# Reshaping a minibinder against a Clostridium perfringens regulator

The target is a helix-turn-helix transcriptional regulator from Clostridium perfringens, possibly a single domain of the full protein.

Target sequence: MKNSPIKLRRLNKSMEVEEVAKLLGIKKEAMYKLECGLRKVTVPIAVKLSKIYKCSIEDICKDFGIDTKVNWDIWEE

Starting binder, a 69-residue helical miniprotein: MSKLKRLIKKYVKENKLSNIAKFIIVKFFKELENSDPDEIKKYIEEFPSEDDSLQEAKKVMYEILEELQ

Predicted complex (target, then binder):
């Protein structure tokens, strides 16, 4: 419950929050909020994470619990 | 921006794209709708070459940006 899938991906790479935050160009607090779900990830950040963690963009989206099957009409409303 | 939304819809429908590529295009432009086009292009340039879905999205995003300007 404390270990979201995106946090586990960082831990599996033996990386610290501060280290990843620095690579992303964000504050450590923002990284904590991303991992616990208090802050939504942006595409630029998600892409950087896929490069840092050496995985696909789809893997990163799944880690954040994002449903990538977006209907245009539903999303716009 | 109804114009941006129309262009995104047009290009996503006209291209055979994976679900993840469609999602990335839509989310990306919604997040950066007020950003300078040159800044947006810098983010797209950093998309990893080995990620097929991001490369699909990148190609379409450039087309949208060119028509928007």
């Amino acid at each position: 419950m404390k270990n979201s899938p995106i946090k586990l991906r960082r831990l599996n790479k033996s990386m610290e929050v501060e280290e990843v935050a620095k690579l992303l160009g964000i504050k450590k607090e923002a990284m904590y909020k991303l991992e616990c779900g208090l802050r939504k990830v942006t595409v630029p950040i998600a892409v950087k994470l896929s490069k840092i963690y050496k995985c696909s963009i789809e893997d990163i989206c799944k880690d954040f619990g994002i449903d990538t099957k977006v209907n245009w009409d539903i999303w716009e409303e | 921006m109804s114009k941006l939304k129309r262009l995104i819809k047009k290009y996503v429908k006209e291209n055979k794209l994976s679900n993840i590529a469609k999602f990335i295009i839509v989310k990306f432009f919604k997040e950066l709708e007020n950003s300078d086009p040159d800044e947006i292009k810098k983010y797209i340039e950093e998309f990893p070459s080995e990620d097929d879905s991001l490369q699909e999205a990148k190609k379409v995003m450039y087309e949208i940006l060119e028509e928007l300007q």

The site spans the target's helices and loops from Val41 to its C-terminus, including nonpolar Val43, Pro44, Val47 and Ile57, charged Lys51, and aromatic Trp72 and Trp75. All structures and binding effects here came from computation, not experiment. Each step made several swaps in the incumbent, the best binder so far, and was judged against it.

## Step 1: I20L/F47Y

The binder's Ile20 lay against target Glu58, Cys61 and Thr68, and its Phe47 against target Val47. Computed binding went down sharply. The variant could not be placed reliably, so neither the shifted branch of leucine nor the added hydroxyl of tyrosine could be singled out.

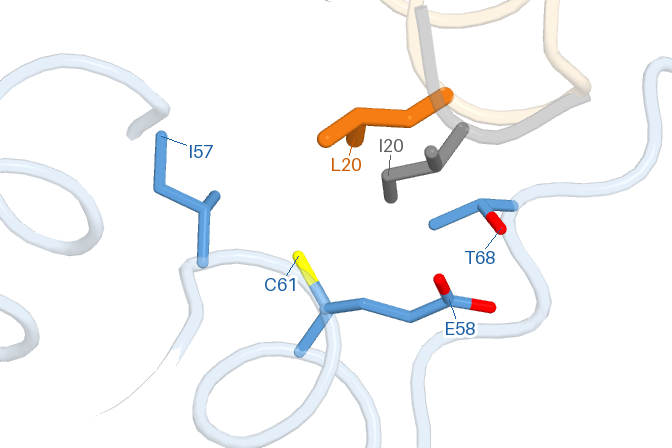
I20L near target Ile57, Glu58, Cys61 and Thr68, with the old side chain gray, the new one orange and target residues blue. Each close-up shows one of several predicted models, with close polar atoms joined by dashes; the text counts only contacts that most of the models share.

## Step 2: K5L/I8F/F28Y

Binder Lys5 grazed target Glu76, Ile8 rested on target Trp72, and Phe28 covered target Val43 and Pro44. The trio came out far behind in the prediction, with no trustworthy arrangement. Larger side chains at 8 and 28 may have crowded the interface.

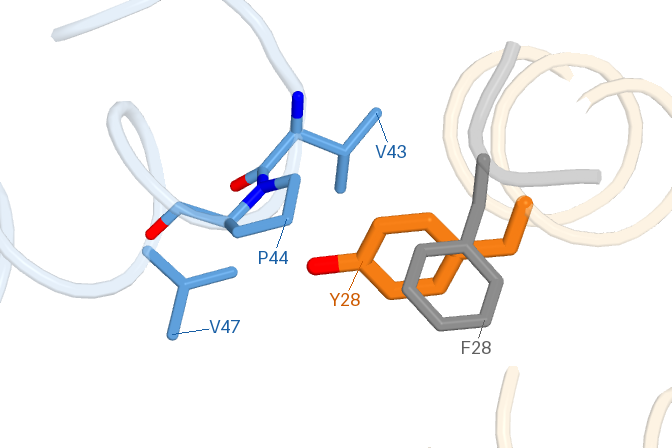
F28Y beside target Val43, Pro44 and Val47.

## Step 3: L7V/E46D

Binder Leu7 had no stable partner on the target, while Glu46 made a salt bridge and a backbone hydrogen bond with target Lys51. This pair was predicted to stabilize the complex and became the incumbent. Asp46 kept both interactions and Val7 stayed off the interface, so their contacts left the gain unexplained.

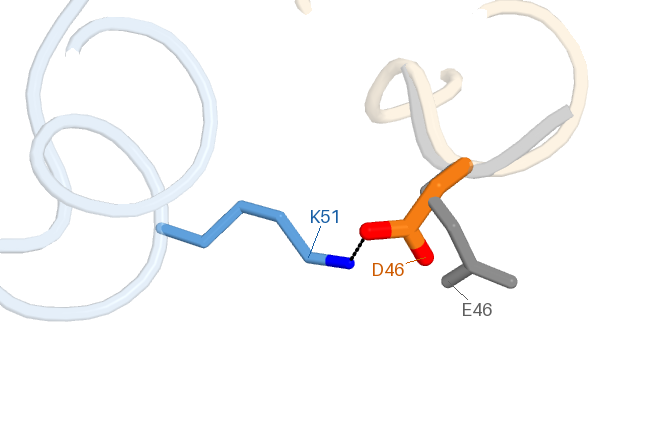
E46D beside target Lys51.

## Step 4: I8M/K30Q/D51N

In the new incumbent, Ile8 and Lys30 leaned on target Trp75, while Asp51 touched target Ile57 and hydrogen-bonded to its backbone. The variant was predicted to bind much more weakly. Met8 still reached Trp75, but Gln30 only brushed it and Asn51 let go of the target. A neutral amide probably accepted the backbone hydrogen bond less well than a carboxylate.

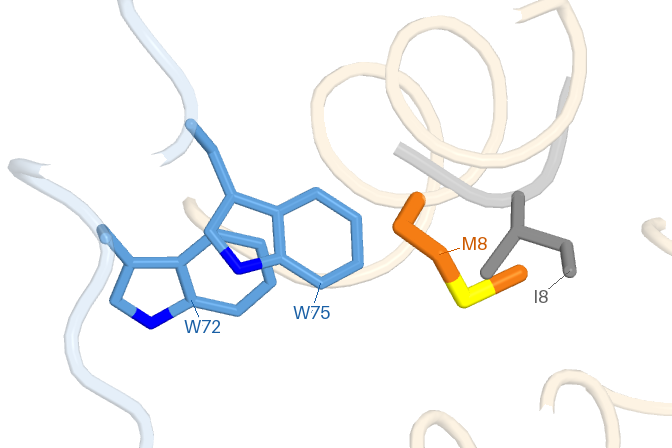
I8M near target Trp72 and Trp75.

## Step 5: N19D/I20L/E31F

Binder Asn19 skimmed target Thr68 and Lys69, and Ile20 met target Glu58 and Thr68. Glu31 sat on target Thr42 and hydrogen-bonded to the Val43 backbone. Computed binding fell steeply, and no credible complex emerged. Phenylalanine's side chain could not supply that bond, and Leu20 had now appeared in two heavy losses.

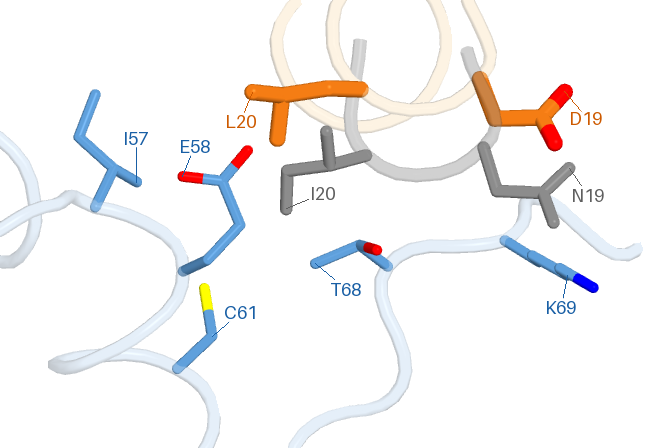
I20L and N19D near target Ile57, Glu58, Cys61, Thr68 and Lys69.

## Step 6: K5G/K9R/D51S

Binder Lys5 lay on target Trp75, Lys9 touched target Trp72 and paired with Glu76, and Asp51 held the target's Ile57 backbone. These swaps were predicted to destabilize the complex severely. Gly5 hardly reached Trp75, Arg9 kept Trp72 but lost the salt bridge, and Ser51 disengaged. Serine was probably too short to replace aspartate, and glycine may have weakened the helix.

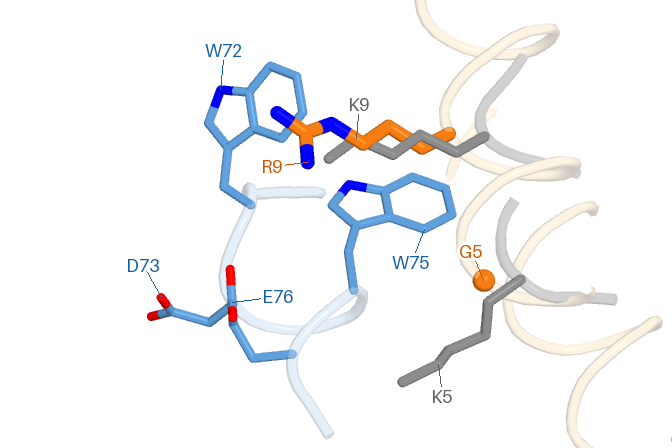
K9R and K5G near target Trp72, Asp73, Trp75 and Glu76.

## Step 7: E31Q/P48N/D51E

Binder Glu31 and Asp51 bonded to the target backbone at Val43 and Ile57, respectively, and Pro48 rested on target Lys51. The prediction put this variant far behind. Gln31 added a bond to the target's Val41 backbone, Asn48 made a backbone bond with Lys51, and Glu51 retained Ile57. However, binder Lys27 and Asp46 lost their own hydrogen bonds, so the new ones may merely have displaced the old.

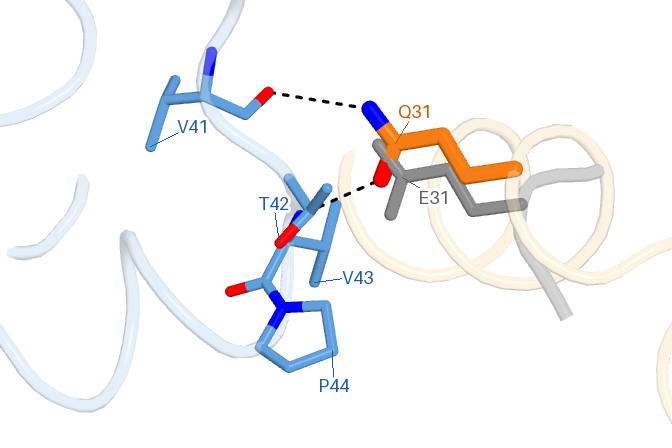
E31Q near target Val41, Thr42, Val43 and Pro44.

## Step 8: K5Y/I20Y

Tyrosines replaced binder Lys5, on target Trp75, and Ile20, against target Glu58 and Thr68. Much weaker binding was predicted, without a dependable structure. A ring may have been too bulky for position 20.

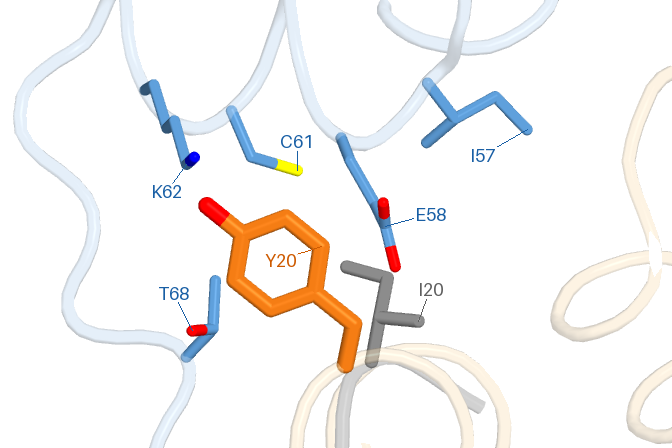
I20Y near target Ile57, Glu58, Cys61, Lys62 and Thr68.

## Step 9: F23E/L54I

Binder Phe23 covered target Ile66 and Thr68, and Leu54 bridged target Val47 and Ile57. Computed binding dropped a long way, and the binder's placement became uncertain. Putting a charge against nonpolar Ile66 was a plausible cause.

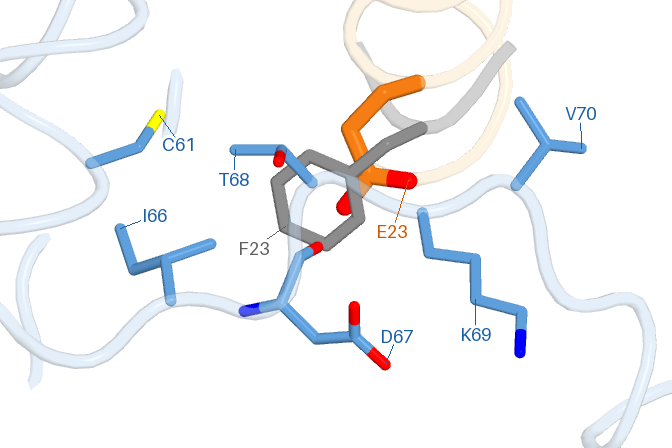
F23E near target Cys61, Ile66, Thr68 and Val70.

## Step 10: N19D/I20V/D46T

Binder Asn19 grazed target Thr68 and Lys69, Ile20 touched target Glu58 and Thr68, and Asp46 paired with target Lys51. Computed binding was essentially unchanged, and the incumbent stayed. Asp19 and Val20 kept those contacts, while Thr46 retained only the backbone bond. Valine branches at the beta carbon like isoleucine, which may explain its fit, and the salt bridge looked dispensable.

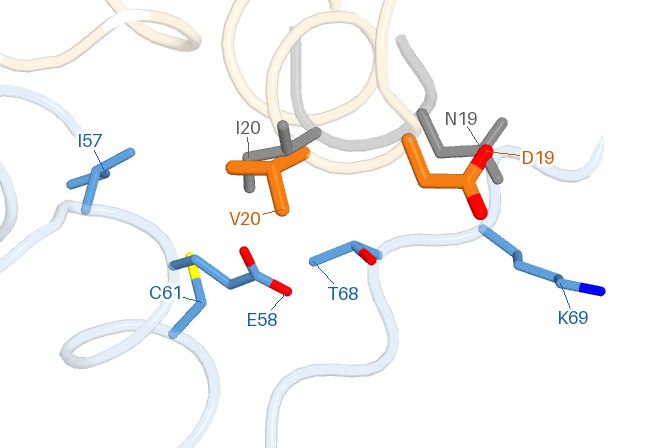
I20V and N19D near target Ile57, Glu58, Cys61, Thr68 and Lys69.

## Step 11: I8V/K9R/D51S

Binder Ile8 contacted target Trp75, Lys9 met target Trp72 and Glu76, and Asp51 engaged target Ile57. The set came out far behind in the prediction. Val8 stayed on Trp75, Arg9 merely brushed target Asp73, and Ser51 again detached. As in steps 4 and 6, binder Phe28 and Pro48 also lost contacts, suggesting that Asp51 helped seat its surroundings.

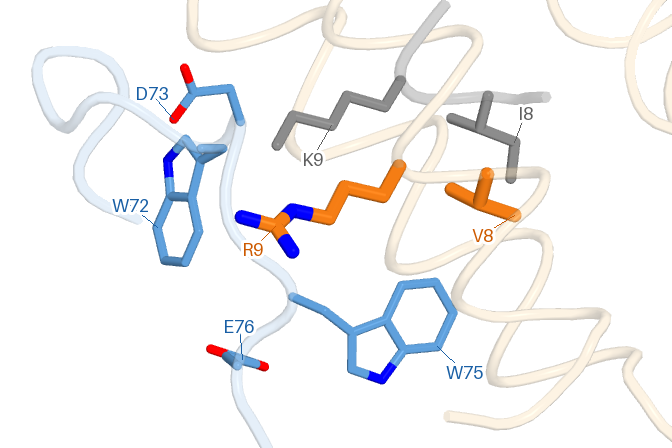
K9R and I8V near target Trp72, Asp73, Trp75 and Glu76.

## Step 12: K5R/K9R/K27M

Binder Lys5 and Lys9 lay on the target's tryptophans, while Lys27 crossed target Thr42 and Val43 to hydrogen-bond with the Val41 backbone. A large destabilization was predicted. Both arginines preserved their contacts, but Met27 scarcely touched Val43, and neighboring Phe28 came off the target. Removing the lysine's hydrogen-bonding amine was the likeliest cause.

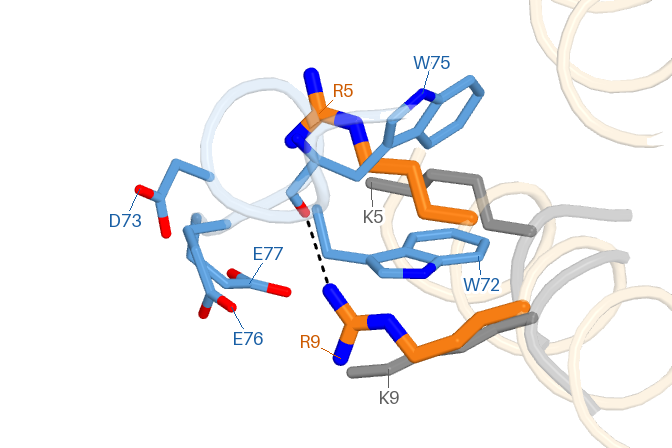
K9R and K5R near target Trp72, Asp73, Trp75, Glu76 and Glu77.

## Step 13: L4F/L54I

Binder Leu4 had no consistent target contact, and Leu54 sat on target Val47 and Ile57. Computed binding went down. Phe4 found no partner and Ile54 kept both, but binder Ile24, Lys27 and Asp46 each lost a contact. Altered packing within the binder may have shifted its fit.

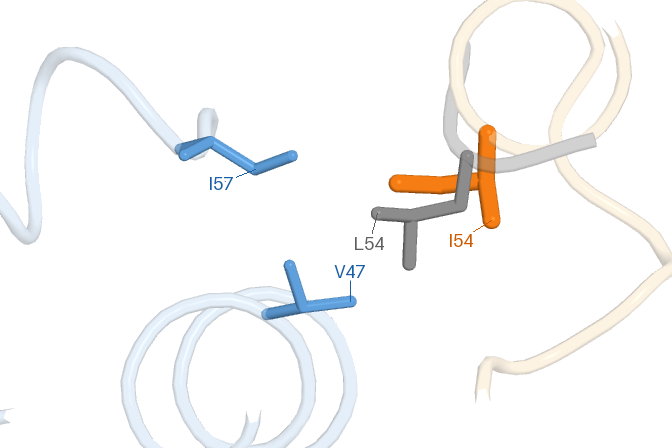
L54I near target Val47 and Ile57, with the old binder laid onto the new pose.

## Step 14: F28M/D46I

Binder Phe28 covered target Val43 and Pro44, and Asp46 held target Lys51. The pair was predicted to bind far more weakly. Met28 only grazed Val43, Ile46 touched target Pro44 instead of Lys51, and binder Lys27 and Asp51 lost their bonds to the target backbone. The flat ring may have been needed to keep the helix in register.

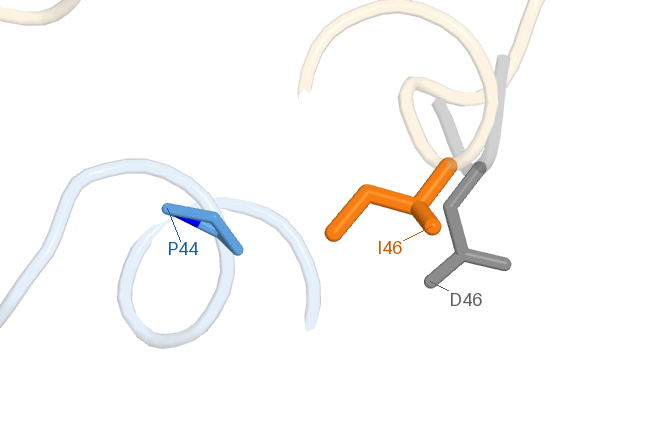
D46I near target Pro44, with the old binder laid onto the new pose.

## Step 15: F23H/Y43F

Binder Phe23 rested on target Ile66 and Thr68, and binder Tyr43 on target Pro44. This variant trailed badly in the prediction and had no convincing placement. Histidine, like glutamate earlier, may have been too polar at 23, though the missing tyrosine hydroxyl could also have mattered.

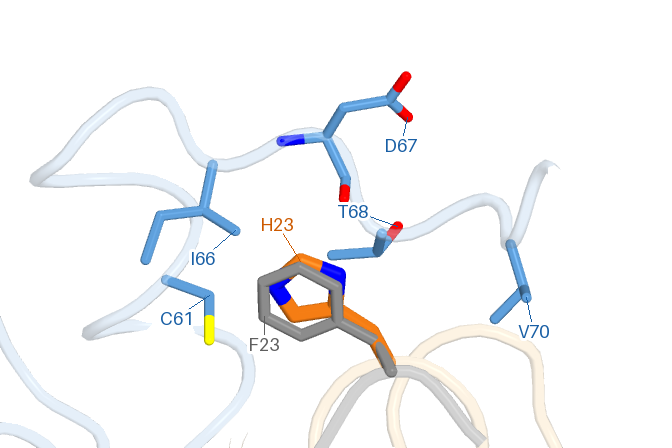
F23H near target Cys61, Ile66, Thr68 and Val70.

## Step 16: I8V/K9R/F47M

Binder Ile8 touched target Trp75, Lys9 met target Trp72 and Glu76, and Phe47 lay on target Val47. The combination was predicted to bind more tightly and became the incumbent. Val8 reached both tryptophans, Arg9 kept Trp72, and Met47 kept Val47. Binder Leu4 and Phe29 joined in on Trp75, and Lys5 took over the Glu76 salt bridge, although Asp46 lost its own.

Fuller enclosure of the tryptophans may have driven the gain. Step 11 shared I8V/K9R, so the contrast lay in retaining Asp51, adding Met47, or both.

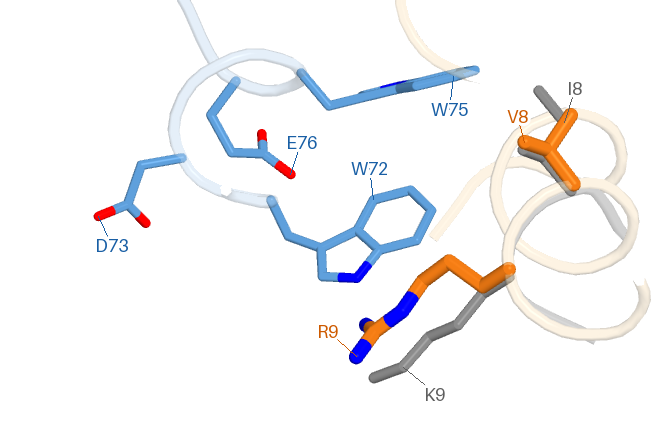
I8V and K9R near target Trp72, Asp73, Trp75 and Glu76.

## Step 17: L4M/E50V

Binder Leu4 now touched target Trp75, while Glu50 had no lasting target contact. The prediction was about level, so the incumbent remained. Met4 kept Trp75, and Val50 reached target Val47, Lys51 and Ile57. Binder Lys30 and Asp46 lost backbone hydrogen bonds, perhaps offsetting the added packing.

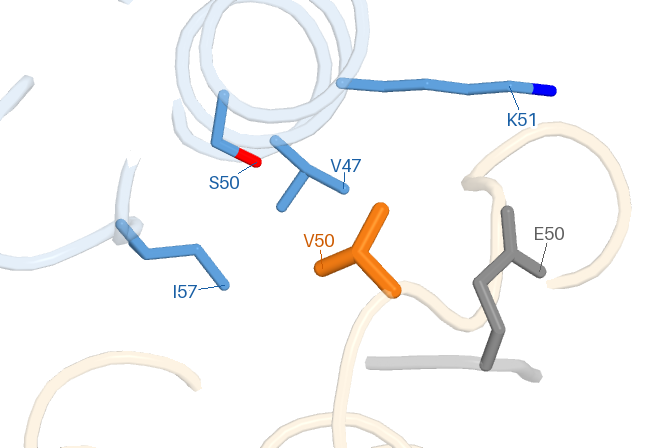
E50V near target Val47, Ser50, Lys51 and Ile57, with the old binder laid onto the new pose.

## The resulting design and what the target wants

The best design carried L7V/E46D from step 3 and I8V/K9R/F47M from step 16. It came out far ahead of the start in the prediction, with a confidently modelled interface.

Final sequence: MSKLKRVVRKYVKENKLSNIAKFIIVKFFKELENSDPDEIKKYIEDMPSEDDSLQEAKKVMYEILEELQ

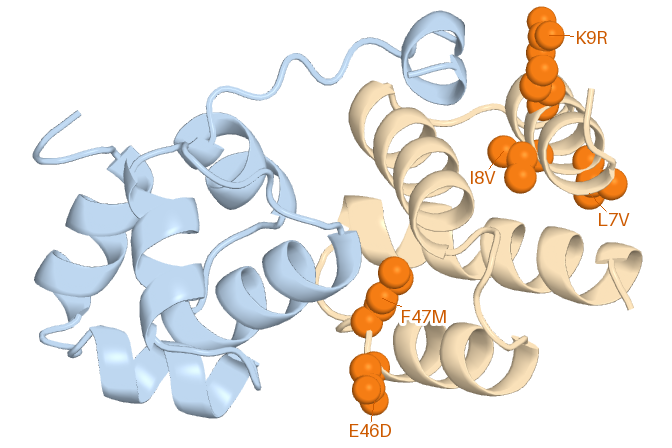
The whole final complex, with the target pale blue, the binder pale orange and side chains that differ from the start as orange spheres.

Because swaps came in groups, the preferences at individual positions remained inferences. The predictions favored nonpolar cover for the target's exposed side chains: binder Val8, Val26, Phe29 and nearby residues around Trp72 and Trp75, Phe23 on Ile66, Phe28 on Val43 and Pro44, and Met47 and Leu54 on Val47. Binder position 20 suited a compact, beta-branched isoleucine or valine.

They also favored polar anchors to the target backbone, above all binder Asp51 to Ile57 and Lys27 to Val41, supported by Glu31 to Val43. The salt bridge to target Lys51 appeared optional. The changes to avoid, by these predictions, were replacing binder Asp51 or Lys27, putting leucine or tyrosine at 20 or a polar group at 23, altering the ring at 28, and adding contacts at the expense of existing backbone hydrogen bonds.